# Design review: a minibinder for a bacterial nucleotidyltransferase domain

Target, a bacterial nucleotidyltransferase domain-containing protein: MLLRNLSSRRGLQGITEVTTDIILPPEQLELVLSLTRAHLPGVEVLAYGSRVRGNPRRYSDLDLVAFTAPGQSLRANDLREAFEESDLPIRVDLFLWDEIPDSFHRQIEQEYAVLQRAGESVATPTY

Starting binder, 65 residues: ESVLDRIIRIAREVKDREKRAKEIYRLLEEEGYSEKARELLKEGGFYSKRGIFEALMIVEEAERQ

Modelled complex:
Amino acid sequence: MLLRNLSSRRGLQGITEVTTDIILPPEQLELVLSLTRAHLPGVEVLAYGSRVRGNPRRYSDLDLVAFTAPGQSLRANDLREAFEESDLPIRVDLFLWDEIPDSFHRQIEQEYAVLQRAGESVATPTY
Amino acid sequence: ESVLDRIIRIAREVKDREKRAKEIYRLLEEEGYSEKARELLKEGGFYSKRGIFEALMIVEEAERQ
């Protein structure tokens, strides 16, 4: 794993806590999360850029990166189209990790927020 | 400061997309990448995140050779 795992079990209390580092109206964030879960279930997706650094303009893009497995690129394209067809008033730029130049990986690693964690075990053992 | 670092700094610090695109284009011209920069401009490059990444990849490829 190239990034520190900053998410914790406490982020499982709700989407707001996992995504409180993303500056976006709650309704828009909920739509982004819903579409991401529907198209890339269990895929780690991070946000970066101005909406994480705390300095977005009102219509700044939401910058996302997904850590897809090799056979999932068509699903990522479906998600891109879903964002474009949605009622979101902002552009969502979704890239795969390998589409981002090596020189830019460090920028993301230094300042990101988790939108969606990599697949959690659905087989929770008994309490 | 490397050319890659300069592109990244412009991308982080210049909020206006048009001004940012112009600054990255001029940087690529100064550093000898004029033909590739024109190709990117024709594709609508530099205004988007993908255009910035393409500019970085131009320099990365050149530095590997």

The site centers on the target's Phe95, Ile100, Pro101 and Phe104, bordered by Asp102, Ser103, Gln107 and several arginines. The binder lays helix 4 across this patch, with helix 1 alongside. All structures here are model-generated, and binding effects are predicted from them rather than measured. Each mutant is made from, and compared with, the baseline, the best design so far.

## 1. Arg17Asn, Lys49Arg, Leu56Lys

This mutant is predicted to bind far more loosely than the baseline, with no reliable pose. In the baseline, binder Arg17 lies near target Arg91, Lys49 forms a salt bridge with target Asp63, and Leu56 rests on target Pro101 and Phe104. Placing a charge on that nonpolar pair may be costly, but the swaps cannot be separated.

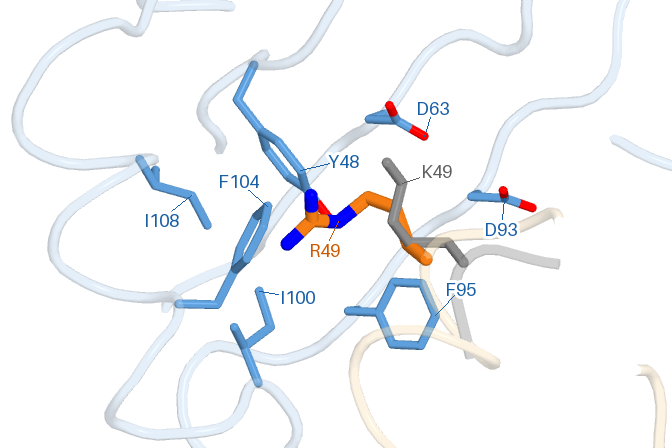
Lys49Arg laid onto the baseline pose, with the old side chain gray, the new one orange, and target residues, including Asp63 and Phe95, blue. The close-ups each come from a single predicted structure, whose polar contacts are dashed; only those that persist from model to model count as bonds in the text.

## 2. Glu60Asp

Glu60Asp produces much weaker predicted binding, and the docking becomes uncertain. From helix 4, the binder's Glu60 rests on target Pro101 and hydrogen-bonds to the backbone of Asp102 and Ser103 and to the Ser103 side chain. Aspartate keeps the charge but is one carbon shorter, so reach probably matters here.

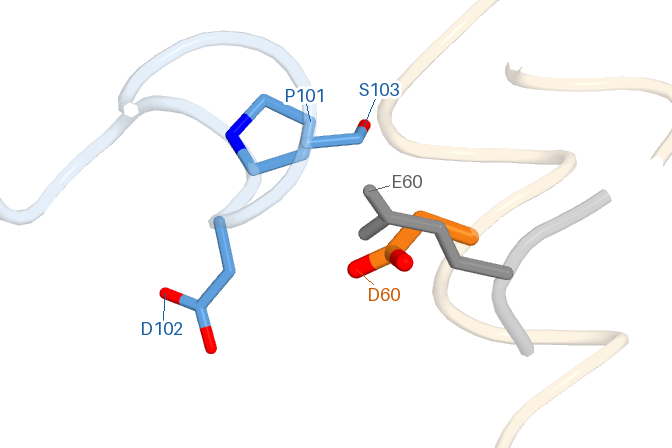
Glu60Asp beside target Pro101, Asp102 and Ser103.

## 3. Arg12Asp

With Arg12Asp, predicted binding moves downward. The binder's Arg12, on helix 1, hydrogen-bonds to target Gln107 despite lying near the like-charged Arg53. Aspartate removes that repulsion but loses the hydrogen bond and only grazes Arg53. A complementary charge apparently does not compensate for the lost contact.

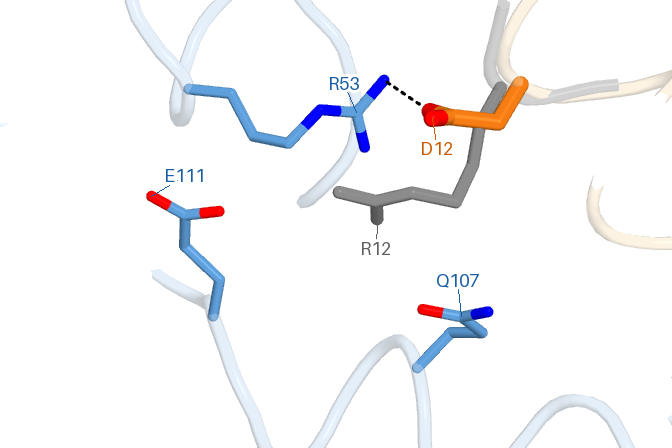
Arg12Asp with target Arg53, Gln107 and Glu111.

## 4. Arg50Ala, Met57Leu, Glu60Met

Under these swaps, the modelled interface becomes far weaker, and no dependable pose emerges. All sit on the binder's helix 4, where Arg50 lies against target Phe95 and Met57 against target Pro101. Methionine cannot reproduce the hydrogen bonds of Glu60, a plausible cause given mutant 2, though the other swaps may contribute.

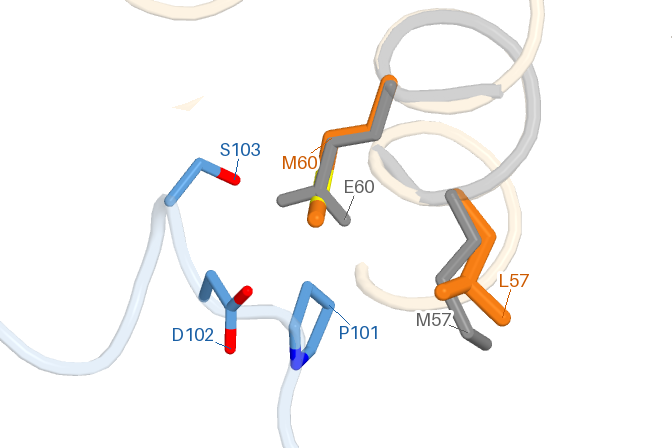
Glu60Met and Met57Leu laid onto the baseline pose, near target Pro101, Asp102 and Ser103.

## 5. Leu40Val

The Leu40Val mutant's predicted affinity rises above the baseline. Neither side chain at this helix 3 position makes lasting contact with the target, so direct contacts do not explain the gain. The smaller residue might alter how the binder's helices settle together. Val40 is carried forward.

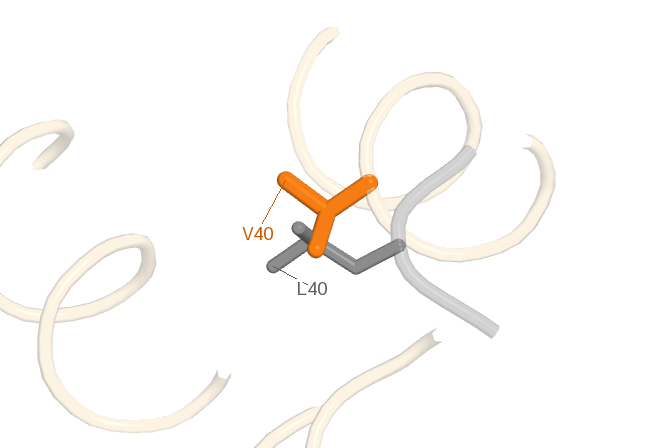
Leu40Val, with no target residue close enough to be drawn.

## 6. Met57Tyr

The predicted consequence of Met57Tyr is roughly preserved binding. Like methionine, the binder's tyrosine lies on target Pro101, and it adds a hydrogen bond to the backbone of target Glu99. Binder Glu60 also ceases to crowd the like-charged target Asp102. The position seems to accept a ring without a net benefit, and Met57 stays.

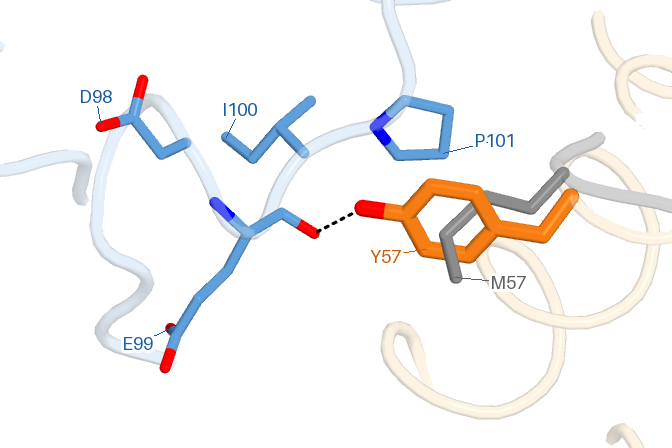
Met57Tyr beside target Asp98, Glu99, Ile100 and Pro101.

## 7. Arg12Tyr, Arg17Tyr, Glu60Val

This mutant is computed to be a much looser binder, without a trustworthy pose. Losing binder Arg12 removes a like charge near target Arg53, but losing Arg17 removes the salt bridge it now makes with target Asp61. Valine at binder position 60 offers no side-chain hydrogen bonds to target Asp102 and Ser103. Either loss could contribute.

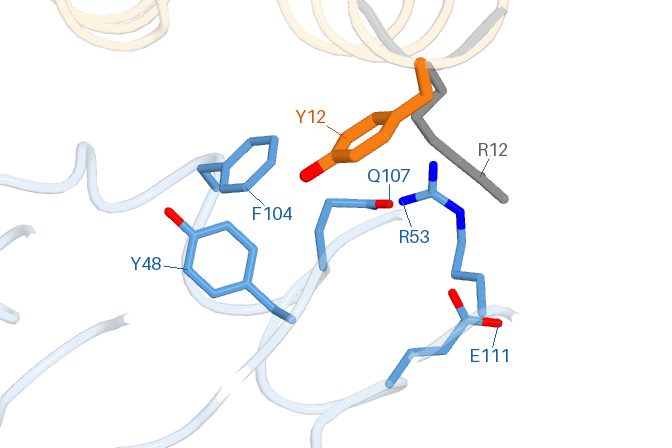
Arg12Tyr laid onto the baseline pose, near target Arg53, Phe104 and Gln107.

## 8. Lys22Arg, Tyr47Asn, Leu56Thr

Together these swaps produce tighter predicted binding. Binder position 22 stays off the interface, while Asn47, in a loop, gains a backbone hydrogen bond to target Arg91 that Tyr47 lacked. Thr56 keeps leucine's contacts with target Pro101 and Phe104.

On helix 1, binder Ile7 and Ala11 now meet target Phe104, Arg12 gains a backbone hydrogen bond with target Arg53, and Leu4 eases off target Ser103. The smaller threonine may let that helix approach, although no swap is tested alone. All three enter the baseline.

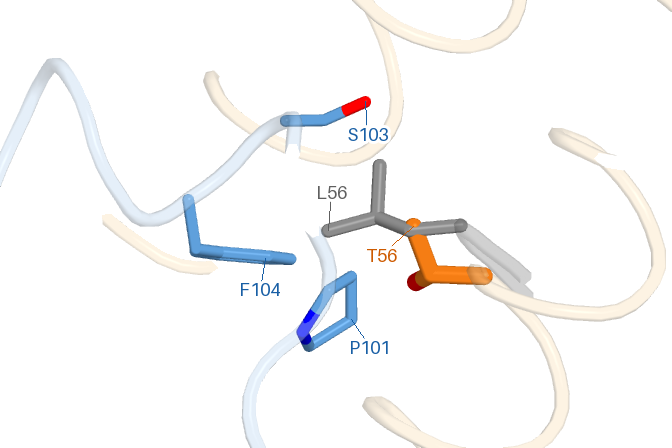
Leu56Thr against target Pro101, Ser103 and Phe104.

## 9. Arg20His

For Arg20His, the direction of predicted binding is downward. The binder's Arg20, on helix 2, only brushes target Asp61, and histidine makes no lasting contact. Binder Arg12 also loses its packing and backbone hydrogen bond with target Arg53. A long, positive side chain may help hold this edge in place.

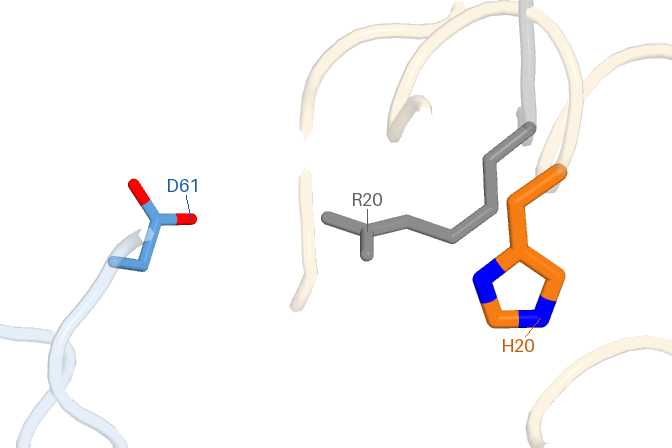
Arg20His near target Asp61.

## 10. Arg17Lys, Ala21Gly, Glu43Lys

Under these swaps, the modelled interface becomes stronger. Binder Lys17 keeps the salt bridge to target Asp61 and remains near target Arg91 without pressing against it as arginine did. Binder positions 21 and 43 stay off the interface.

Elsewhere, binder Lys15 gains a backbone hydrogen bond with target Arg57, and Ile52 meets target Phe104. Binder Ile7, Arg12 and Met57 give up, respectively, packing on target Phe104, the backbone bond with Arg53 and packing on Glu99. The gain belongs to the set, which becomes the baseline.

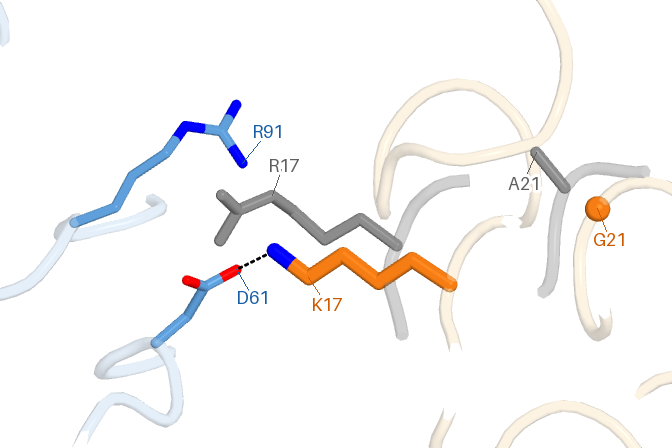
Arg17Lys and Ala21Gly with target Asp61 and Arg91.

## 11. Ile7Trp, Ile8Asn, Arg12Trp

This mutant's predicted affinity sinks far below the baseline. Binder Ile8 fits against target Ser103, Phe104 and Gln107, contacts that the polar asparagine abandons. Trp7 loses a marginal touch on target Phe104, and Trp12 leaves target Arg53 and merely skims Gln107. Binder Met57 regains target Glu99, but the bonds from binder Lys15 and Lys17 vanish, suggesting that this whole flank loosens.

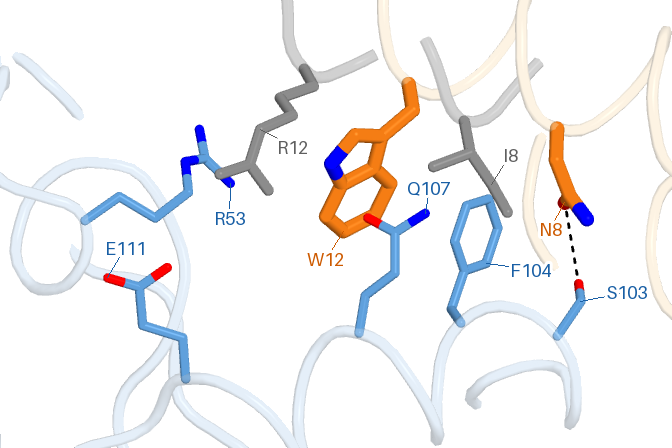
Arg12Trp and Ile8Asn with target Arg53, Ser103, Phe104 and Gln107.

## 12. Arg50Tyr, Phe53Lys, Thr56Leu

The expected consequence is greatly weakened binding, with no settled pose. The binder's Phe53 spans target Phe95, Ile100, Pro101 and Phe104, a nonpolar surface poorly suited to lysine. Tyr50 cannot keep the salt bridge that Arg50 now makes with target Glu99. Leu56 docks in earlier designs, so it seems the least likely cause.

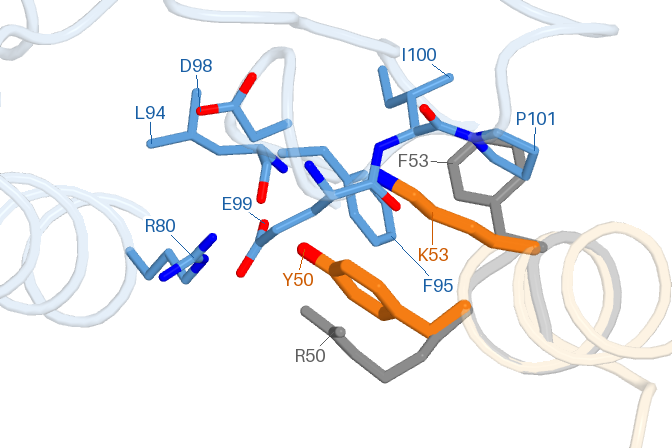
Phe53Lys and Arg50Tyr laid onto the baseline pose, near target Phe95, Glu99, Ile100 and Pro101.

## 13. Ile52Trp

Ile52Trp yields a far looser binder in the prediction. On helix 4, isoleucine sits against target Phe104, whereas tryptophan scarcely reaches it despite its size. Binder Arg12, Lys15 and Lys17 lose their holds on target Arg53, Arg57 and Asp61, respectively. The bulky ring probably disturbs how the binder seats.

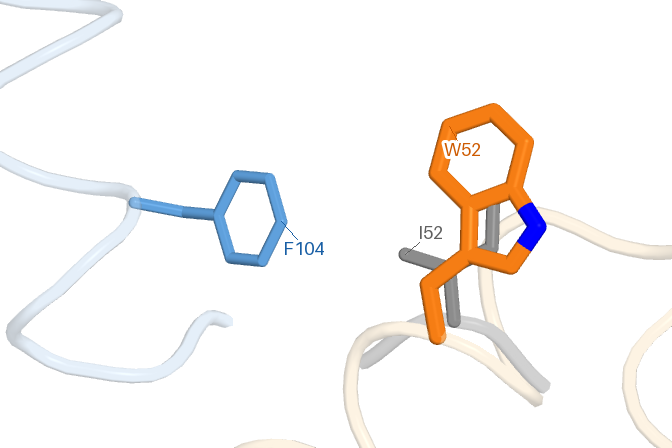
Ile52Trp beside target Phe104.

## 14. Arg12Val, Lys15Met, Glu60Val

These swaps produce far weaker computed binding and leave the pose unresolved. Binder Arg12 and the loop residue Lys15 lie against target Arg53 and Arg57, respectively. Replacing them removes like charges, yet does not rescue a mutant that also lacks the hydrogen bonds of binder Glu60. Their own effects remain unknown.

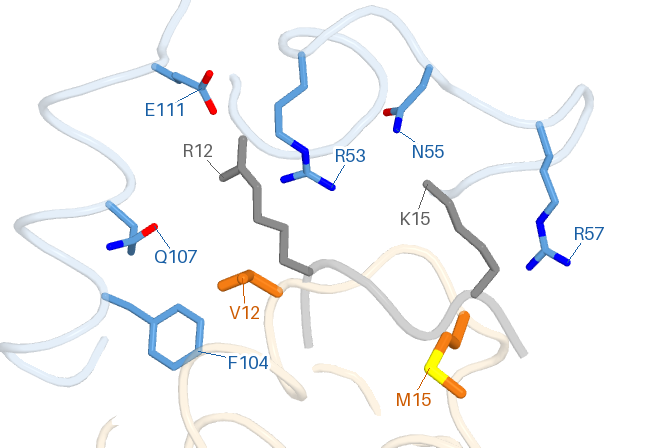
Arg12Val and Lys15Met laid onto the baseline pose, near target Arg53, Asn55 and Arg57.

## 15. Ala11Val, Arg12Glu, Arg50Trp

Predicted binding moves sharply downward, and the model finds no convincing placement. Binder Ala11 touches target Phe104, where valine may be too large. Glu12 reverses the charge facing target Arg53, as in mutant 3, and Trp50 forfeits the salt bridge to target Glu99. No single swap can be blamed.

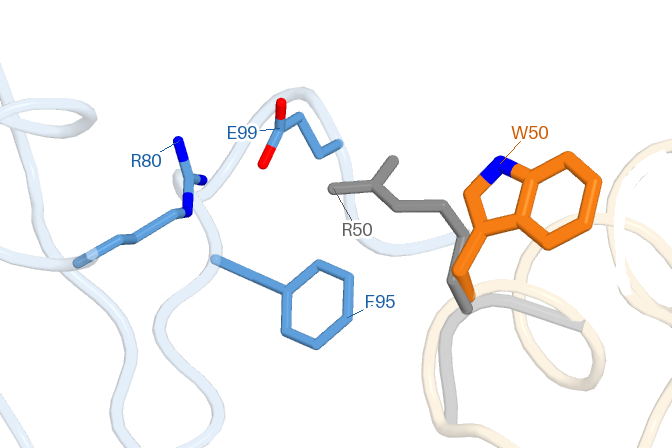
Arg50Trp laid onto the baseline pose, near target Arg80, Phe95 and Glu99.

## 16. Leu4Glu, Ile8Phe, Arg50Tyr

Under these swaps, the interface is predicted to become much weaker, with its geometry uncertain. Binder Leu4 has only a glancing contact with target Ser103 to lose. Phenylalanine may overfill the space binder Ile8 occupies beside target Phe104 and Gln107, while Tyr50 again removes the charge that pairs with target Glu99. These effects are not separable.

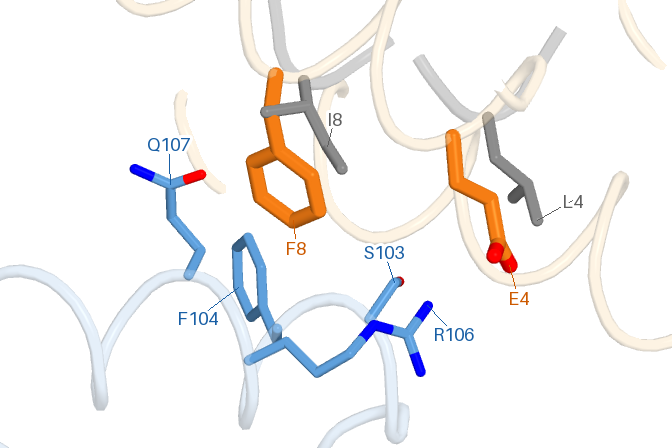
Ile8Phe and Leu4Glu with target Ser103, Phe104, Arg106 and Gln107.

## The resulting design

Mutant 10 is the best overall, with a confidently modelled interface and far stronger predicted binding than the start. It carries Arg17Lys, Ala21Gly, Lys22Arg, Leu40Val, Glu43Lys, Tyr47Asn and Leu56Thr.

Final sequence: ESVLDRIIRIAREVKDKEKRGREIYRLLEEEGYSEKAREVLKKGGFNSKRGIFEATMIVEEAERQ

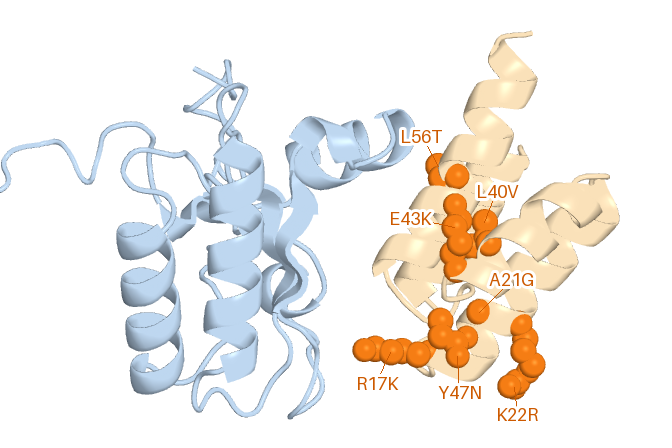
The final complex, with the target pale blue, the binder pale orange, and side chains that differ from the start as orange spheres.

## What this target wants

The predictions favor an aromatic residue at binder position 53, covering target Phe95, Ile100, Pro101 and Phe104, with compact Ile8, Ala11, Ile52 and Thr56 around the target's Phe104. Methionine or tyrosine suits binder position 57. Binder position 60 appears to need glutamate's reach toward target Asp102 and Ser103: even aspartate fares far worse.

At the rim, the favored design pairs binder Lys17, Lys49, Arg50 and Arg64 with target Asp61, Asp63, Glu99 and Asp102, respectively. Arginine is also preferred at binder positions 12 and 20.

The predictions argue against bulk at binder position 52 and, less conclusively, against charges on the nonpolar patch or replacing Ile8 or Arg50. They also caution against removing a binder arginine merely because a target arginine lies nearby.